Engineer: The target is a stress-response A/B barrel domain-containing protein from Burkholderiales, possibly just one domain of it.

Target sequence: MIKHIVMWNIRGETADKKRVSALFVKSRFETLIGVIPGLTSLEVGLDTSGVDYACDVVLYTEFADQQALENYATHPEHLRVKQEIGDLRISRYQVDYPWDVAETVERAI

Starting nanobody sequence: QVQLQESGGGLVQAGGSLRLSCAASGSISSGAFLGWYRQAPGKQREFVAISYLGVGVYAGSVKGRFTISRDNAKNTVYLQMNSLEPEDTAVYYCNVLQGTASYWGQGTQVTVSA

Co-folded model of the target and the binder:
Amino acid sequence: MIKHIVMWNIRGETADKKRVSALFVKSRFETLIGVIPGLTSLEVGLDTSGVDYACDVVLYTEFADQQALENYATHPEHLRVKQEIGDLRISRYQVDYPWDVAETVERAI
Amino acid sequence: QVQLQESGGGLVQAGGSLRLSCAASGSISSGAFLGWYRQAPGKQREFVAISYLGVGVYAGSVKGRFTISRDNAKNTVYLQMNSLEPEDTAVYYCNVLQGTASYWGQGTQVTVSA
């Protein structure tokens, strides 16, 4: 299993415009649930900390394997969502890492 | 199902104004995103404006010239386009995003002549 975690800052000159834009990004990515093969989990979170170094939005995704993640990157539905969001995302930070469910279960016991 | 039909497009000279309408058939929730997009020949569809709970957000290229609005009684979304430029020439599409369901109209052509 691969965890793919992306954080963005969101364009907006006022707090309410940034929040609407962040909610819009969330809603567009949620259209991918159940649509992309091998995308096994998708969650979008909005920052509530308000600290100076916080990003505005996080996309948390899980993929069955590395191939599923690579297929997602070029999937027509993913590309459509990116186009629909336009220039609302103004910076991007990313961490990808493997997570073995079988190893996780062993550690929990 | 929600069906969307755009109208109000046409040919206009630079500096002119147009108002696009998007009539919706079916129920649109208060938590829906309302939007306008456009596609010029040979280009990808691009974001123009969205509205959520009366708050409008605009692409940088149209900010201050375009205004998105809604008439709940008529179940209609509007795009007021002022100070039109030839670069605004495109097919304009209405969009409603309601939960994970996204609905698109068929588009209306706007042509801005120099």

Where does the nanobody sit?

Analyst: Across a helical surface and its neighboring loops. Binder F33, I50 and Y52 cover a hydrophobic patch formed by target V20, L23 and F24, while framework residues reach target E84 and L88. Numbering is sequential along each chain, with no antibody scheme. All structures and outcomes here are model predictions, untested by experiment. Each mutant is built on and compared with the incumbent, the best design so far.

Engineer: Take G31D+L97F. Binder G31 in CDR1 makes no lasting contact, and L97 in CDR3 lies against target S27 and R28.

Analyst: The predicted effect is positive, and this becomes the incumbent. F97 keeps those partners and adds target T31, while binder F47 gains target G86. D31 stays off the target, so the ring's longer reach is a plausible cause, though neither mutation is isolated.

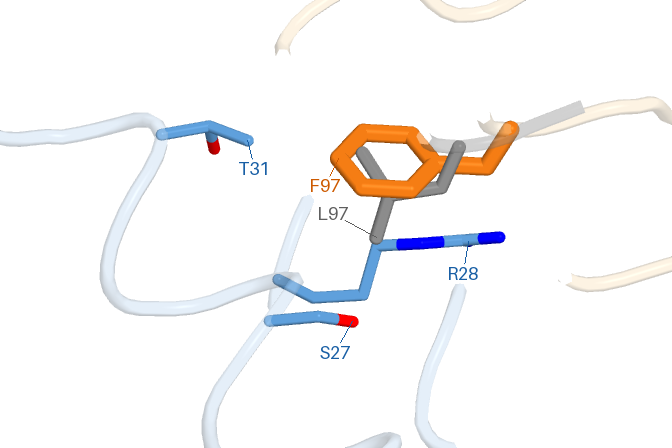
L97F beside target S27, R28 and T31, with the old side chain gray, the new one orange and target residues blue. Throughout, dashed lines are the polar contacts of just the one model drawn; the text goes by what most predictions agree on, which may be fewer bonds.

Engineer: What about L53K+Y58D+F97L? In CDR2, L53 has no regular partner and Y58 grazes target K17 and L88. F97 touches target S27, R28 and T31.

Analyst: It outperforms in silico and takes over. K53 remains free, D58 brushes target R11, and L97 now meets target F24 and R28. Hydrogen bonds form from the backbones of binder S61 and G99 to target D87 and R28. Binder G56 and N95 lose their hydrogen bonds, and K63 its salt bridge to target E13. Aspartate may suit the positive charges near position 58, but this mixed exchange gives no clear explanation.

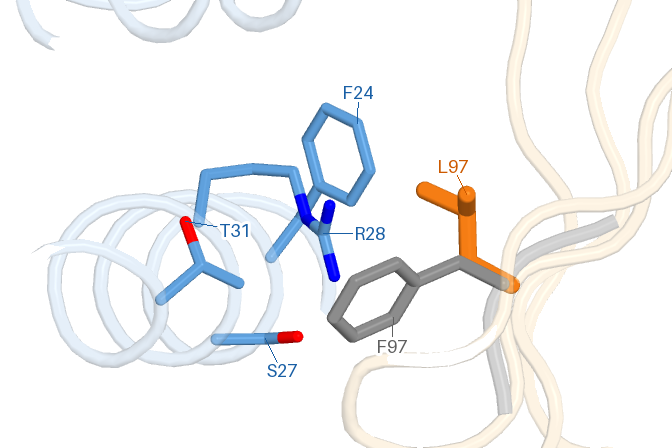
F97L with target F24, S27, R28 and T31.

Engineer: And Y52M+L97N? Binder Y52 in CDR2 rests on target V20 and L23, and L97 on F24 and R28.

Analyst: The predicted effect is strongly negative, and the nanobody docks differently. M52 lands on target F24 and L88, while N97 only skims D16 and K17. Losing a ring and a hydrophobic side chain together probably undermines the original fit.

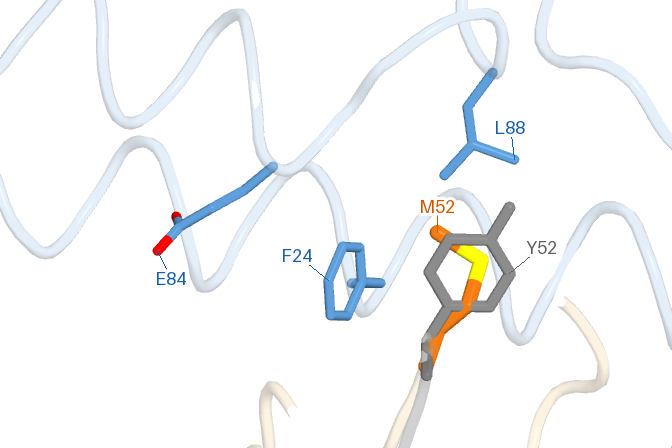
Y52M near target F24, E84 and L88, with the incumbent overlaid on the mutant's pose.

Engineer: Consider I50Y+D58E in CDR2. I50 contacts target F24, and D58 lightly touches R11.

Analyst: This underperforms badly in silico, despite new polar contacts. Y50 lies against target V20 and F24 and hydrogen-bonds to the V20 backbone and S21. E58 forms a salt bridge with target K17. However, binder F47, V55 and S61 lose target G86, D16 and D87, respectively. The bulkier tyrosine may shift the interface at the expense of its edges.

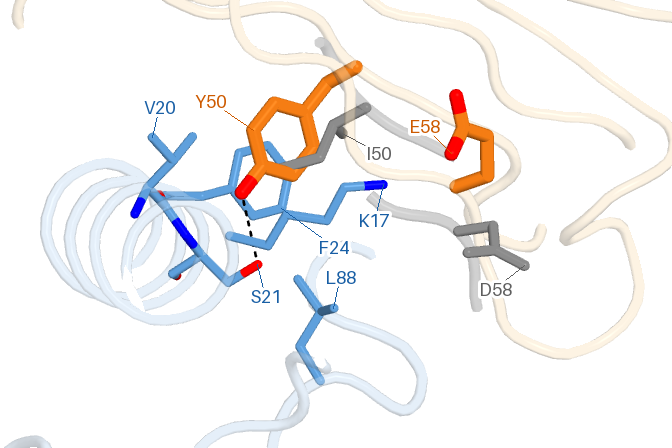
I50Y+D58E with target K17, V20, S21, F24 and L88.

Engineer: How does L97Y+T100I fare in CDR3? L97 sits against target F24 and R28, and T100 currently has no stable contact.

Analyst: It outperforms the incumbent in silico and replaces it. Y97 retains both partners and extends to target E84, while I100 just brushes T31. Tyrosine plausibly suits this mixed spot, offering a ring to phenylalanine and arginine and a polar tip near glutamate. I100 may contribute too.

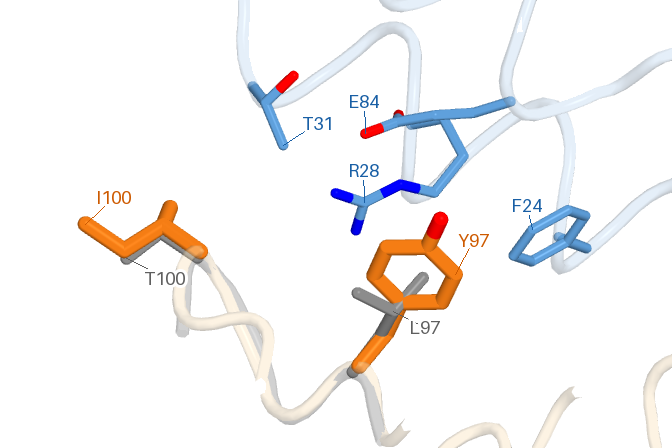
L97Y+T100I with target F24, R28, T31 and E84.

Engineer: What happens with F33I+Y97K? Binder F33 in CDR1 covers target L23, F24 and S27, and Y97 spans F24, R28 and E84.

Analyst: A large negative effect is predicted, with a changed binding orientation. I33 keeps target F24 and S27 but loses L23, and K97 keeps only F24. Both rings are gone, and target R28 may repel the lysine.

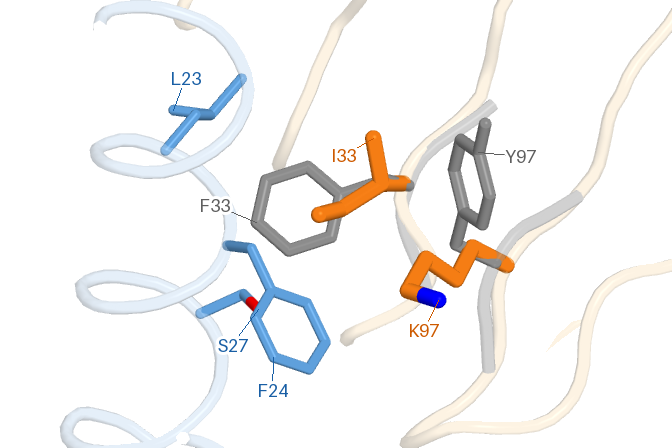
F33I+Y97K near target L23, F24 and S27, with the incumbent overlaid on the mutant's pose.

Engineer: And F33I+V55M? F33 has those same partners, and V55 in CDR2 nestles against target D16, K17 and V20.

Analyst: In silico, it underperforms by a wide margin. The binder repositions, with I33 on target F24 and S27 and M55 over at L23, K26 and L46. Isoleucine may cover the patch too poorly, or methionine may be too long for valine's place.

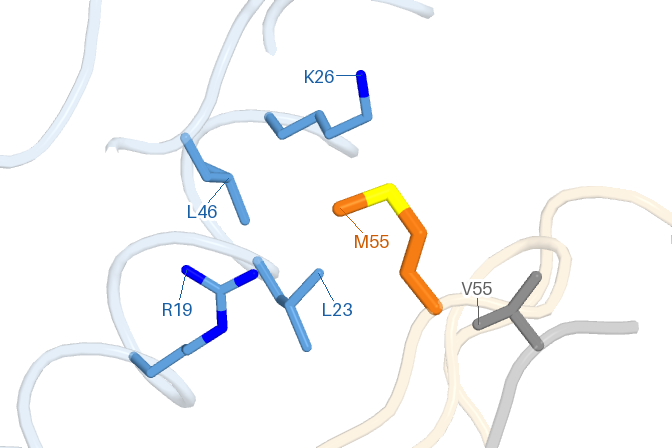
V55M near target R19, L23, K26 and L46, with the incumbent overlaid on the mutant's pose.

Engineer: Take F33L+G56D. F33 lies on target L23, F24 and S27, while G56 in CDR2 grazes K17.

Analyst: The predicted effect is sharply negative, and the docking changes. L33 misses target L23, as isoleucine does, and D56 finds no lasting partner. Hydrophobicity alone may be insufficient at 33, although replacing glycine could also strain CDR2.

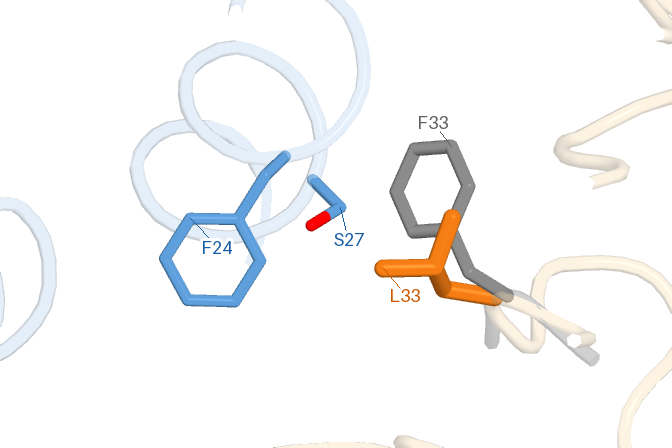
F33L near target F24 and S27, with the incumbent overlaid on the mutant's pose.

Engineer: What of F33D+Y97L? Both original rings touch target F24, with F33 also on L23 and S27, and Y97 on R28 and E84.

Analyst: It heavily underperforms in silico. In a new arrangement, D33 forms a salt bridge with target K17 and touches V20, while L97 moves to D16 and V20. Earlier incumbents tolerate L97, so the likelier problem is a charge facing the hydrophobic patch.

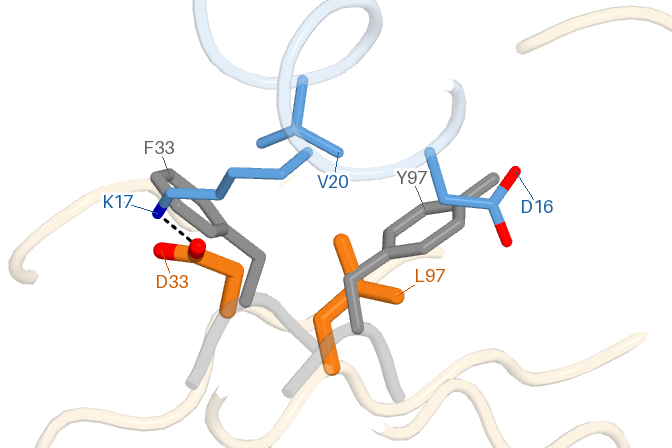
F33D+Y97L near target D16, K17 and V20, with the incumbent overlaid on the mutant's pose.

Engineer: Consider F33D+I50T+Y97H. All three original side chains converge on target F24.

Analyst: The predicted effect is severely negative. No reliable placement emerges, so new contacts cannot be described. Making all three more polar presumably removes too much hydrophobic cover from F24.

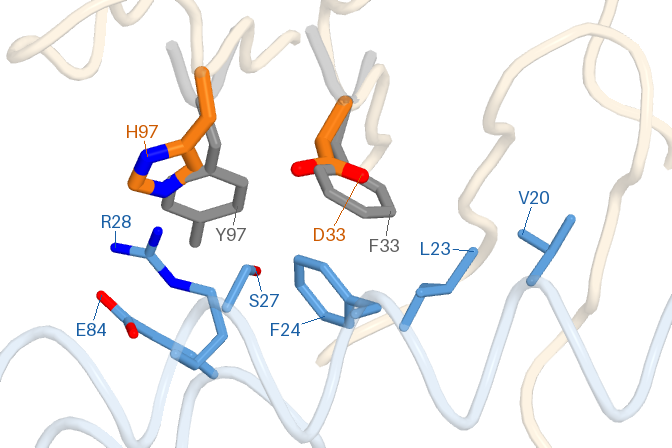
F33D and Y97H near target L23, F24, S27, R28 and E84, with the mutant overlaid on the incumbent's pose.

Engineer: How about Y52F+G56A+D58P in CDR2? Y52 contacts target V20 and L23, while G56 and D58 skim K17 and R11, respectively.

Analyst: This mutant underperforms in silico. F52 retains only target V20, A56 still skims K17, and P58 makes no consistent contact. Binder K63 regains its salt bridge to target E13, but S61 loses its bond to D87. The missing hydroxyl or a stiffer backbone could be responsible.

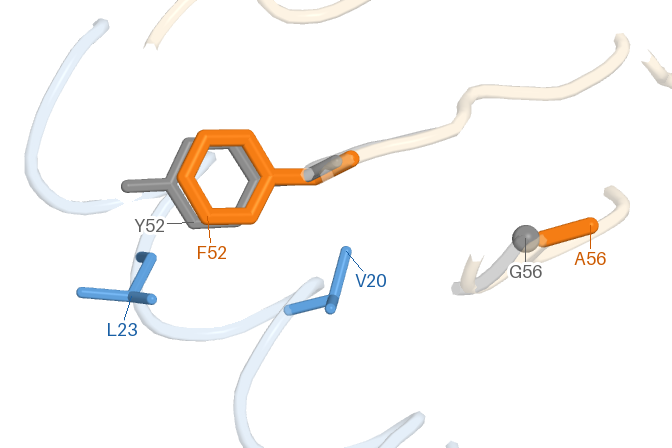
Y52F+G56A with target V20 and L23.

Engineer: And F33E+G56A? F33 covers target L23, F24 and S27, and G56 sits at the edge of K17.

Analyst: Here the predicted effect is negative and large. E33 touches target F24, hydrogen-bonds to S27 and forms a salt bridge with R28, while A56 still grazes K17. Yet target L23 is lost, as are hydrogen bonds from binder Y37, R45 and S61 to target E84, Q83 and D87. The new polar pairs apparently cannot compensate for the ring and those framework bonds.

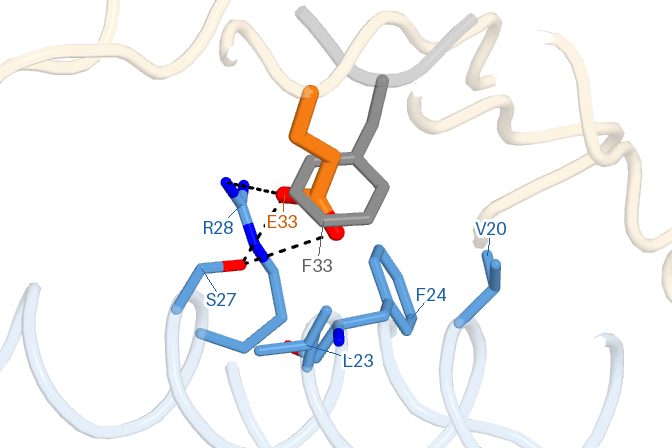
F33E with target V20, L23, F24, S27 and R28.

Engineer: What does G56K+V57N do? G56 brushes target K17, and its CDR2 neighbor V57 rests against K17 and V20.

Analyst: It underperforms the incumbent in silico. K56 grazes target K17 and V20. N57 touches K17 and hydrogen-bonds to S21 and the R11 backbone, but gives up V20, while binder V55 loses K17. Weaker hydrophobic contact, or placing one lysine beside another, may outweigh the added bonds.

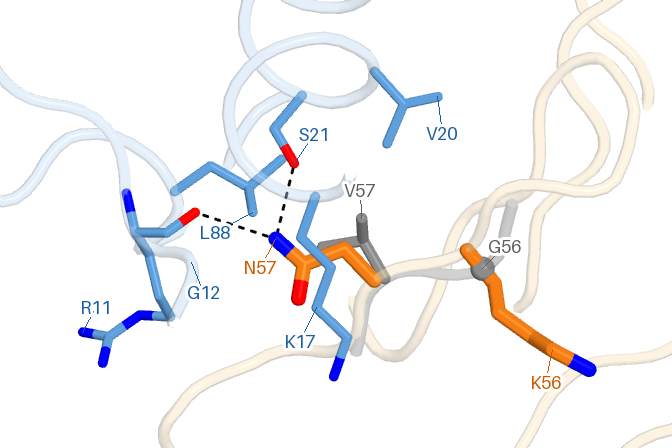
G56K+V57N with target R11, K17, V20, S21 and L88.

Engineer: Take Y52R+G56T. Y52 lies over target V20 and L23, and G56 has only slight contact with K17.

Analyst: The predicted effect is strongly negative, and the complex has no trustworthy geometry. Arginine probably matches those hydrophobic partners poorly, and branched threonine may distort the loop.

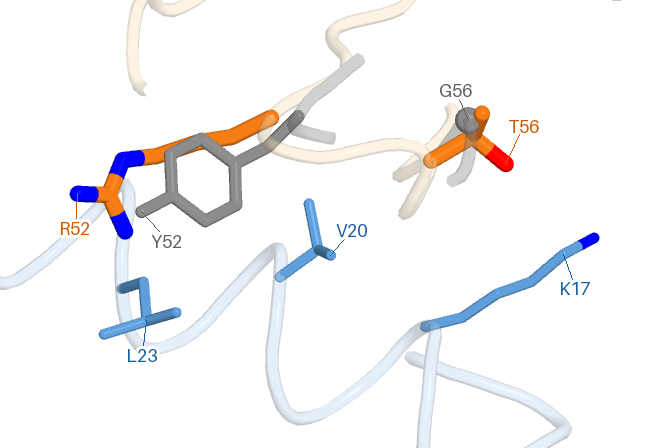
Y52R+G56T near target K17, V20 and L23, with the mutant overlaid on the incumbent's pose.

Engineer: What about F33W+V55I? F33 meets target L23, F24 and S27, and V55 meets D16, K17 and V20.

Analyst: It greatly underperforms in silico. The nanobody reorients, putting W33 against target K17, V20, S21, F24 and L88, and I55 against F24, R28 and E84. Both mutations keep the chemistry but add bulk, which suggests the original arrangement has little spare room.

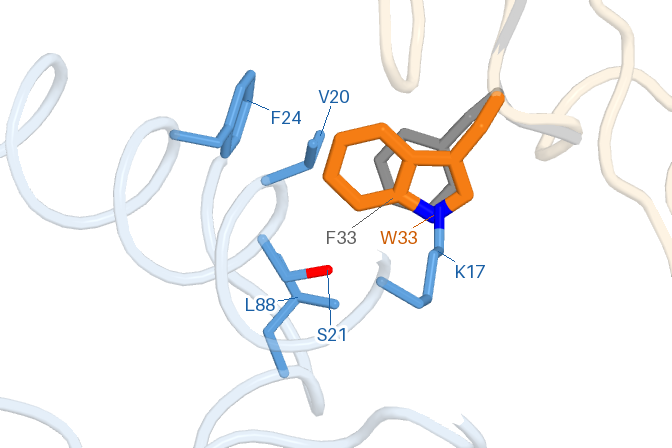
F33W near target K17, V20, S21, F24 and L88, with the incumbent overlaid on the mutant's pose.

Engineer: And Y52R+D58Y+Y97L? Y52 touches target V20 and L23, D58 grazes R11, and Y97 reaches F24, R28 and E84.

Analyst: A large negative effect is predicted, with the binder seated differently. R52 contacts target F24 and L88 and forms a salt bridge with D87. Y58 has no regular partner, and L97 shifts to target V20. The starting design accommodates both Y58 and L97, making arginine the main suspect.

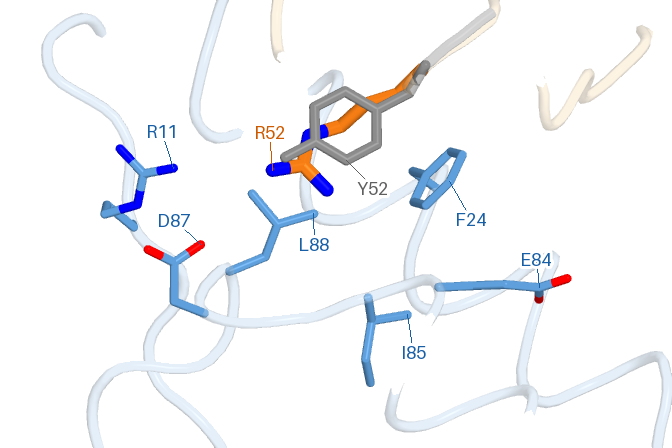
Y52R near target R11, F24, D87 and L88, with the incumbent overlaid on the mutant's pose.

Engineer: Which design is best overall?

Analyst: The one carrying G31D+L53K+Y58D+L97Y+T100I. It far outperforms the starting nanobody in silico, and its interface is predicted with confidence.

Final sequence: QVQLQESGGGLVQAGGSLRLSCAASGSISSDAFLGWYRQAPGKQREFVAISYKGVGVDAGSVKGRFTISRDNAKNTVYLQMNSLEPEDTAVYYCNVYQGIASYWGQGTQVTVSA

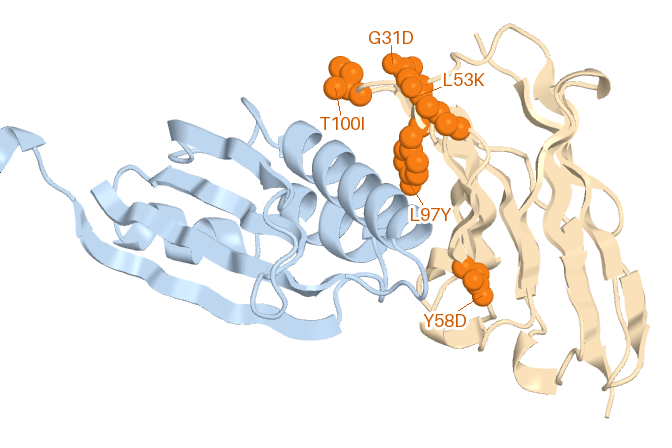
The final complex, with the target pale blue, the binder pale orange and side chains that differ from the start as orange spheres.

Engineer: What does this target want from a binder?

Analyst: The predictions favor close hydrophobic cover of target V20, L23 and F24: phenylalanine at binder position 33, isoleucine at 50 and tyrosine at 52. Position 97 accepts leucine or phenylalanine, but the best design uses tyrosine to span target F24, R28 and E84. Compact valines at binder 55 and 57, with glycine between them, suit the surface around target K17 and V20. In the framework, F47 covers target G86 and L88, Y37 hydrogen-bonds to the E84 backbone, and the backbones of R45, G60 and S61 bond to target Q83 and D87.

The predictions disfavor charge at binder 33 or 52, resizing 33, extra bulk at 50 or 55, and trading hydrophobic contacts or framework bonds for new polar pairs. Because every mutant combines mutations, each single-position preference remains an inference.